Researcher: The target is the flagellar FliJ protein from unclassified Ignavibacteriota: MAKKFNFKLDTVLRLRSDKTEEAKTELQLIIRKRIEKEQLIEEQFAKLAKHNLTRTEHKKLEEIQAFYYHKEFINEEIKKLKMELDNLLDIENLKRNKYNEALKEEKILLKLKEKKKSEFIADIERKEQLELDEIAIRQYTNKLTNV

The starting minibinder is: SEKIEKLIRQIKKLYKLLQKEYKKIKSLFKEKKKVQKKAKEDEDTGDDDKTKENEKELKRLRKEIKREIKQFDVLSELNDRLTLQLIEEIEKEE

Here is the predicted structure of the unmutated complex.
């Protein structure tokens, strides 16, 4: 009858797996927020560039002044969004480091579990081979006594 | 006036440079969007090696876009200064 493999640190491994998954979820949330901010910046920059392309349509002083003030408004919005993006990138780096550390700690126990499982299987196979060898030796010894 | 005509020529040159820079940035936005879509698909399949490659490529594209936007901002600031000078010169002649 085969004995069931029992890993002594399964409870610790489960806790580390839960921690890894929680850290992964937190990282994914921040990545989504960062991508959304990047898209907002790209949209505002497209507005800026399109606004710049209309410059040659304005010939009166009042129109040139209005063009300049609107351009500054868009630039200030982009500046705010860039600062927010930089903050999100810093947070993302911290969350990525947290996830990578949790993943390392989990992988250590996973590798230990695989090592212990392999040792358990090898021990079973060794015991079975020793039994078969003992049977063969007994049969050979019996032949020698008949000679 | 000669000052006004010179400022107008300089602003037009900067405008052409701004258009060229915008086309570069627009192309980079398109490339980043394609890589972001591929990165989401590869993450859903659980391929860790492709996920790392996609993150590295996105990081490279973000840096390149940031660099090109800084160049656009420099040209835009210069164009703004020349526009203010143009406004001042027009007000002097009125």
């Amino acid at each position: 009858m085969a004995k069931k493999f029992n890993f002594k640190l399964d409870t610790v491994l489960r806790l580390r797996s839960d921690k890894t998954e929680e850290a992964k979820t937190e990282l994914q949330l921040i990545i989504r927020k960062r991508i959304e901010k990047e898209q907002l910046i790209e949209e505002q920059f497209a507005k800026l560039a399109k606004h710049n392309l209309t410059r040659t349509e304005h010939k009166k002083l009042e129109e040139i002044q209005a063009f300049y003030y609107h351009k500054e408004f868009i630039n200030e919005e982009i500046k705010k969004l860039k600062m927010e993006l930089d903050n999100l990138l810093d947070i993302e780096n911290l969350k990525r480091n947290k996830y990578n550390e949790a993943l390392k700690e989990e992988k250590i126990l996973l590798k230990l579990k695989e090592k212990k499982k392999s040792e358990f299987i090898a021990d079973i196979e060794r015991k079975e081979q020793l039994e078969l060898d003992e049977i063969a030796i007994r049969q050979y010894t019996n032949k020698l006594t008949n000679v | 006036s000669e000052k006004i005509e010179k400022l107008i020529r300089q602003i037009k040159k900067l405008y052409k440079l701004l258009q060229k820079e915008y086309k570069k940035i627009k192309s980079l936005f398109k490339e980043k969007k394609k890589v972001q879509k591929k990165a989401k698909e590869d993450e859903d399949t659980g391929d860790d090696d492709k996920t790392k490659e996609n993150e590295k490529e996105l990081k490279r594209l973000r840096k390149e876009i940031k660099r090109e936007i800084k160049q656009f901002d420099v040209l835009s600031e210069l164009n703004d200064r020349l526009t203010l000078q143009l406004i001042e010169e027009i007000e002097k002649e009125e």

Modeller: All structures and binding outcomes here are computed predictions, with nothing measured experimentally.

Researcher: Does the binder bind better with Phe29Arg and Arg62Asn?

Modeller: No, predicted binding is far worse. In the parent, Phe29 rests against target Glu42 and Phe45, while Arg62 pairs with target Glu38 despite nearby Arg34. Losing that salt bridge may hurt, but the variant cannot be placed reliably, and neither mutation can be singled out.

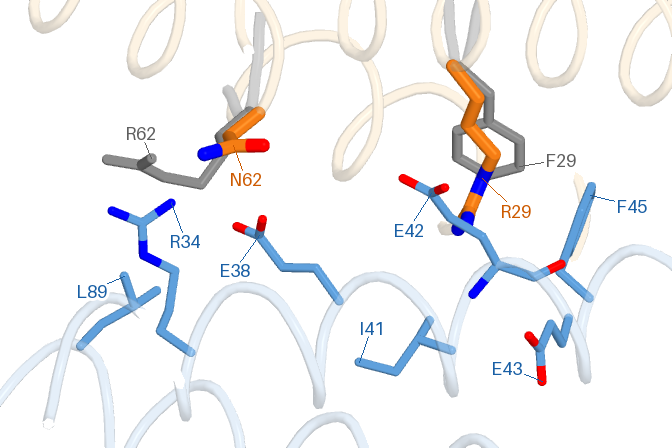
Phe29Arg and Arg62Asn overlaid on the parent's pose near target Glu38, Glu42 and Phe45, with old side chains gray, new ones orange and target residues blue. These views use one predicted model apiece and draw its polar contacts as dashes; a bond that most other predictions lack is treated as absent in the text.

Researcher: True or false: Ile25Trp with Ile87His changes binding very little.

Modeller: False; modelled binding deteriorates sharply. Ile25 meets target Phe45, and Ile87 meets target Leu61 and Ile64. A bulky tryptophan or polar histidine may fit these hydrophobic patches poorly, though the variant's binding position is uncertain.

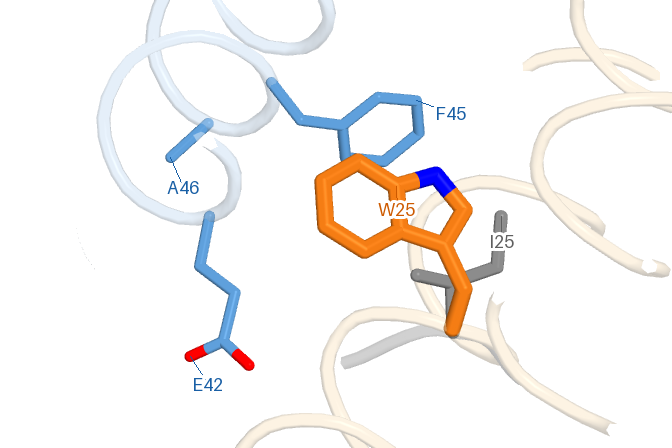
Ile25Trp overlaid on the parent's pose near target Glu42, Phe45 and Ala46.

Researcher: Is Ile69Met expected to keep, gain or lose binding?

Modeller: It is likely to gain, and becomes the parent. On the binder's second helix, isoleucine only grazes target Lys82, whereas methionine lies against target Phe45. Its longer, flexible side chain probably reaches the ring more easily.

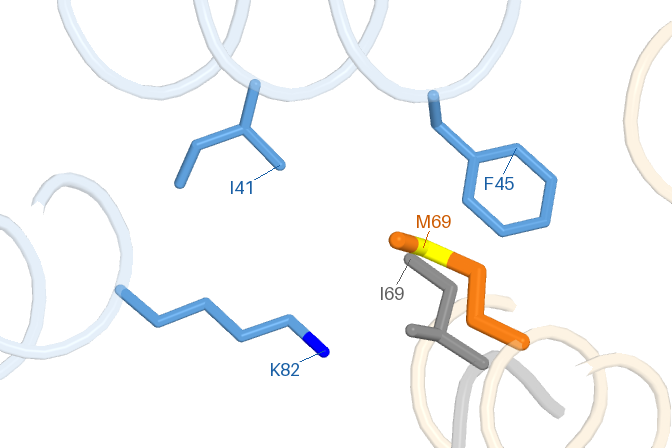
Ile69Met with target Ile41, Phe45 and Lys82.

Researcher: Does Lys26Phe with Asn79Asp lose or gain affinity?

Modeller: It gains predicted affinity, and both mutations carry forward. Lys26, on the first helix, has no lasting contact, but phenylalanine covers target Phe45, Ala46 and Ala49. Asn79 merely brushes target Tyr68, while aspartate forms salt bridges with target Arg55 and Lys71. Hydrophobic burial, charge pairing or both could be responsible.

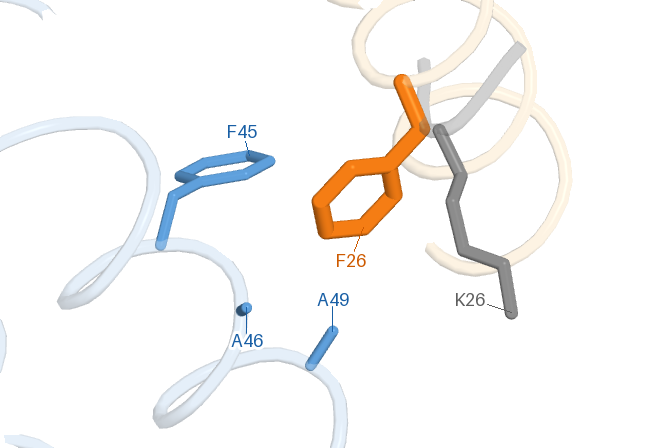
Lys26Phe with target Phe45, Ala46 and Ala49.

Researcher: Is binding better with Tyr15Ser and Asp80Ser?

Modeller: No, it is predicted to be about the same, so the parent stays. Position 15 trades packing against target Asn52 and Arg55 for hydrogen bonds to Asn52. Asp80 pairs with target Lys71 but sits near negative Glu72; serine hydrogen-bonds to both. Lost attraction and relieved repulsion may cancel.

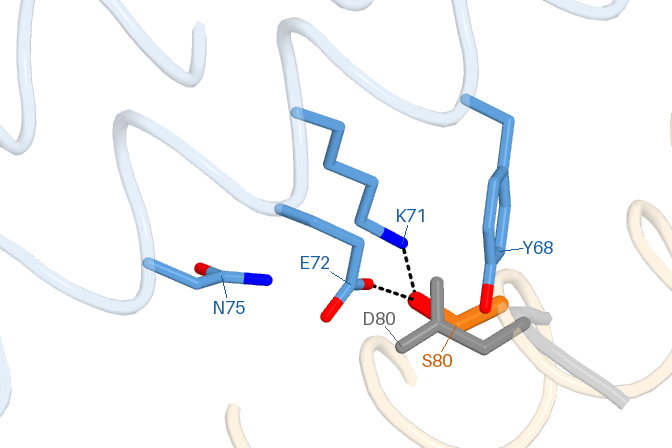
Asp80Ser with target Tyr68, Lys71, Glu72 and Asn75.

Researcher: True or false: Ile8Arg with Thr83Ser makes little difference.

Modeller: True, as computed. Ile8 has no stable partner, while arginine hydrogen-bonds to the backbone of target His58 and Lys59. Ser83 retains threonine's hydrogen bond to target Arg55 and contact with Tyr68, but loses the packing against Arg55. Neither mutation is kept.

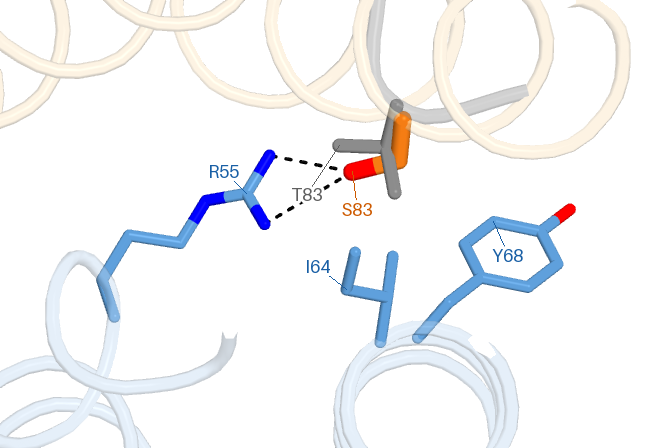
Thr83Ser with target Arg55, Ile64 and Tyr68.

Researcher: Should Tyr15Ser with Ser76Asn keep, gain or lose binding?

Modeller: It is expected to keep it, leaving the parent unchanged. Here position 15 gives up target Asn52 and Arg55 without a steady replacement. Asn76 hydrogen-bonds to target Lys71, as serine does, losing a backbone hydrogen bond but adding a bond to target Asn75.

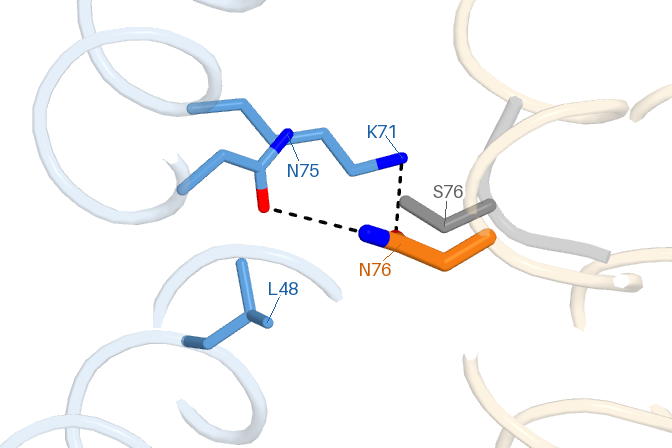
Ser76Asn with target Leu48, Lys71 and Asn75.

Researcher: Does Phe72Leu lose or gain affinity?

Modeller: Neither, in the prediction, so it is not adopted. Phenylalanine touches target Phe45 and Leu48; the smaller leucine reaches only Phe45. Binder Tyr22 and Ile25 also lose contact with that ring, suggesting the patch tolerates some loosening.

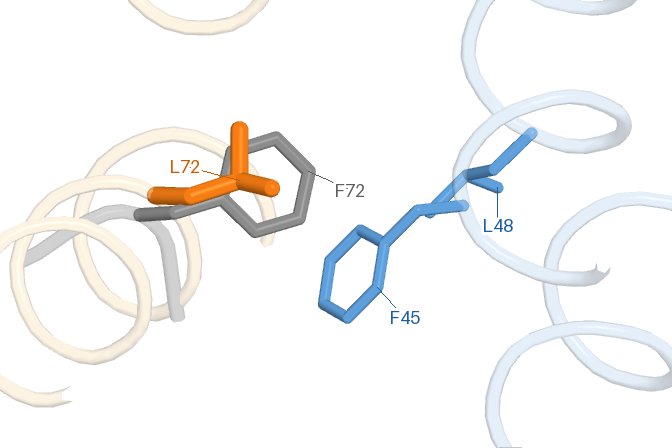
Phe72Leu with target Phe45 and Leu48.

Researcher: Does the binder do better with Tyr22Met and Ile87Pro?

Modeller: No, modelled binding is worse. Met22 keeps tyrosine's contacts with target Phe45, Ala49 and Asn52 but loses Leu48. Pro87 keeps target Leu61 but loses Ile64 and Gln65. Proline lacks the backbone hydrogen that helices rely on and may distort the second helix, although its effect is not isolated.

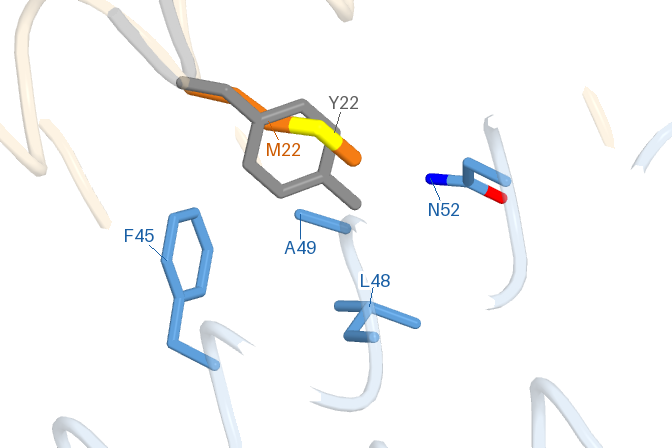
Tyr22Met with target Phe45, Leu48, Ala49 and Asn52.

Researcher: True or false: Ile11Leu with Lys33Arg hardly changes binding.

Modeller: False; predicted binding deteriorates. Position 11 still leans on target Arg55, and position 33 still pairs with target Glu42. Binder Glu91 loses a hydrogen bond to target Gln65, but that also happens in a neutral variant. The contacts do not explain this result.

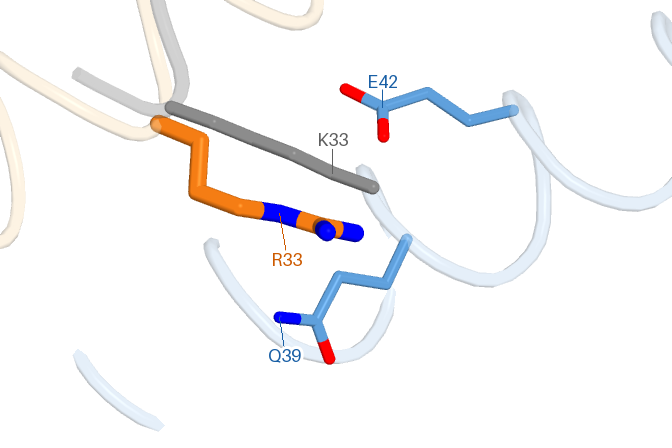
Lys33Arg with target Gln39 and Glu42.

Researcher: Is Tyr22Phe with Phe29Met likely to keep, gain or lose binding?

Modeller: It is predicted to keep it, and the parent stands. Phe22 preserves tyrosine's packing with target Phe45, Leu48, Ala49 and Asn52, so the hydroxyl seems dispensable. Position 29 holds on to target Glu42 but lets go of Phe45.

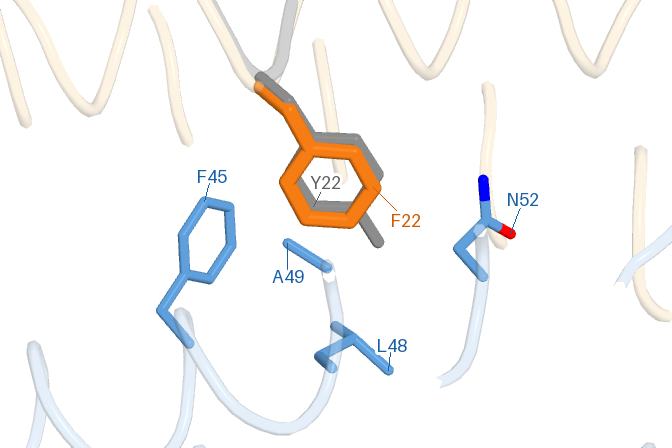
Tyr22Phe with target Phe45, Leu48, Ala49 and Asn52.

Researcher: Does affinity fall or rise with Gln36Val and Phe72Asn?

Modeller: Computed affinity does neither, and the pair is not kept. Valine cannot make glutamine's hydrogen bond to target Glu38. Asn72 only skims target Phe45, where phenylalanine engages both Phe45 and Leu48. Neither original side chain appears essential.

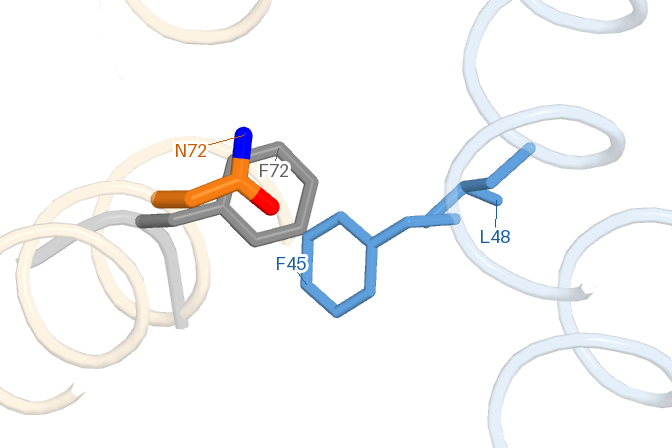
Phe72Asn with target Phe45 and Leu48.

Researcher: Do Tyr22Ser and Phe29Ala improve binding?

Modeller: No, it is predicted to be far worse. Tyrosine's broad contact with target Phe45, Leu48, Ala49 and Asn52 shrinks to serine's faint touch on Ala49. Ala29 retains target Glu42 but loses Phe45. Removing both rings plausibly leaves too much hydrophobic surface uncovered.

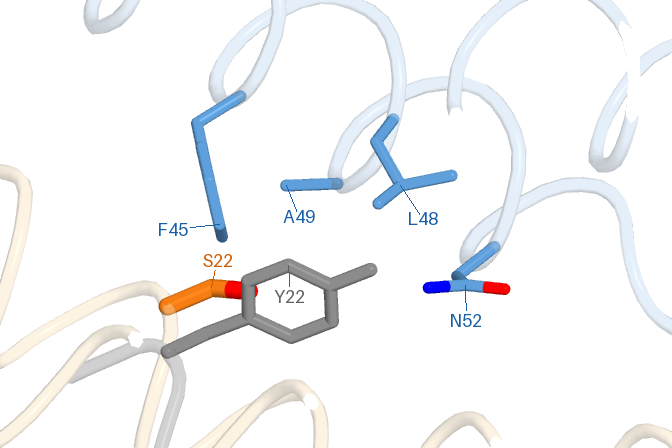
Tyr22Ser with target Phe45, Leu48, Ala49 and Asn52.

Researcher: True or false: Ser76Gln with Asp79Asn leaves binding much as it is.

Modeller: False; modelled binding weakens. Position 76 switches its hydrogen bonding from target Lys71 to Asn75. Neutral Asn79 loses the salt bridges to target Arg55 and Lys71, and binder Thr83 loses its hydrogen bond to Arg55. This suggests the charge at 79 matters, though Gln76 may contribute.

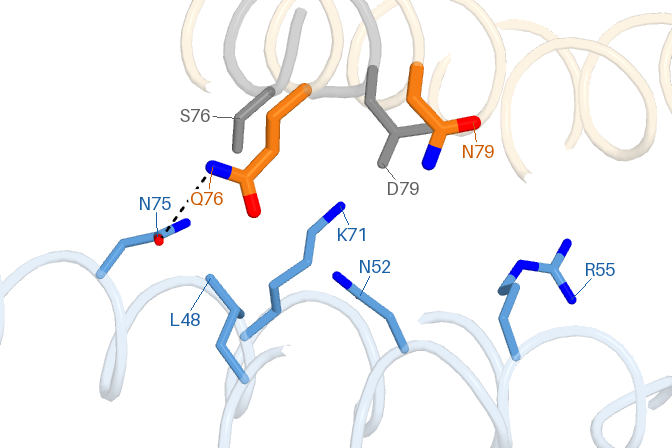
Ser76Gln and Asp79Asn with target Arg55, Lys71 and Asn75.

Researcher: Is Tyr15Ser with Phe29Ala expected to keep, gain or lose binding?

Modeller: It is expected to gain, and becomes the parent. Ser15 replaces packing against target Asn52 and Arg55 with hydrogen bonds to Asn52. Ala29 leaves target Phe45 and scarcely reaches Glu42. Nearby, binder Gln19 gains target Leu53 and a hydrogen bond to Ala49's backbone. Binder Tyr22 exchanges target Leu48 and Asn52 for Ala46, and binder Phe26 loses target Phe45.

Earlier Tyr15Ser variants are neutral, so perhaps the smaller residues together let the first helix settle differently. Since Phe29Ala is tolerated here, its earlier pairing probably suffers mainly from Tyr22Ser.

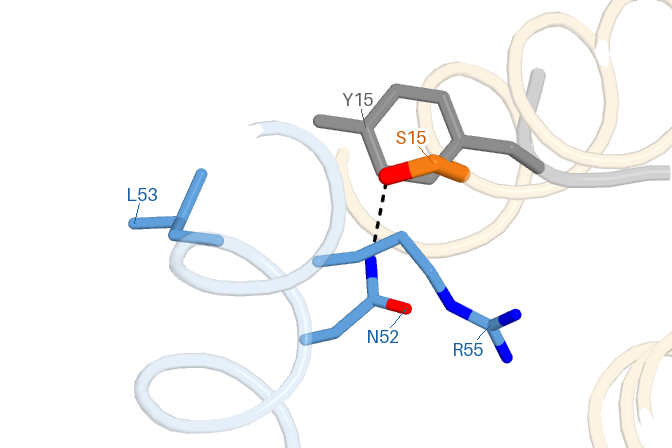
Tyr15Ser with target Asn52, Leu53 and Arg55.

Researcher: Does Gln19Trp with Met69Lys lose or gain affinity?

Modeller: It loses predicted affinity. Trp19 retains target Leu53 but drops the hydrogen bond to Ala49, and binder Ser15 loses target Asn52. Met69 nestles against target Ile41, Glu42 and Phae45, whereas lysine hardly reaches Phase45. Tryptophan's bulk or lysine's charge beside a hydrophobic patch could be responsible.

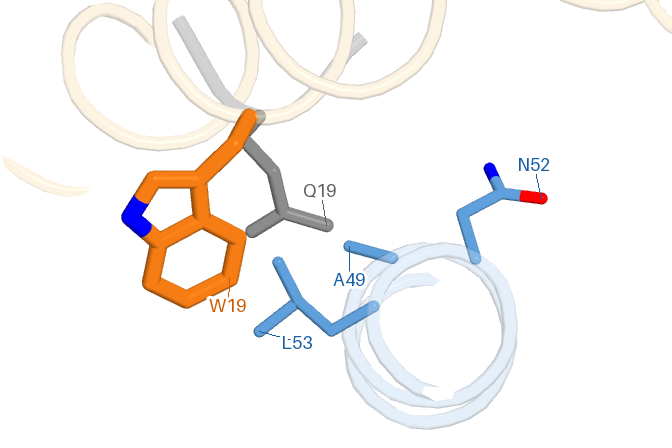
Gln19Trp with target Ala49, Asn52 and Leu53.

Researcher: Which design is best overall?

Modeller: The one carrying Tyr15Ser, Lys26Phe, Phe29Ala, Ile69Met and Asn79Asp. Its modelled interface is confident, and it is predicted to bind far better than the start. Its sequence is: SEKIEKLIRQIKKLSKLLQKEYKKIFSLAKEKKKVQKKAKEDEDTGDDDKTKENEKELKRLRKEIKREMKQFDVLSELDDRLTLQLIEEIEKEE

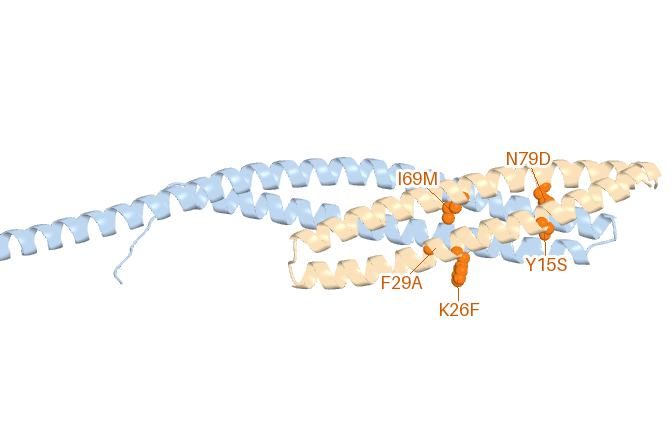
The final complex, with the target pale blue, the binder pale orange and mutated side chains as orange spheres.

Researcher: What does this target want from a binder?

Modeller: The predictions favor hydrophobic cover around target Phe45, from methionine at binder position 69, an aromatic ring at 22 and probably isoleucine at 25. They also favor aspartate at 79, between target Arg55 and Lys71, and an aliphatic residue at 87 against target Leu61 and Ile64. Small residues at 15 and 29 help in combination, while binder Lys32 and Arg62 supply positive charge opposite target Glu38. Position 72 is permissive.

They disfavor shrinking 22 to serine and, less certainly because these mutations come in pairs, tryptophan at 19 or 25, lysine at 69, histidine or proline at 87, and removing the charge at 62 or 79.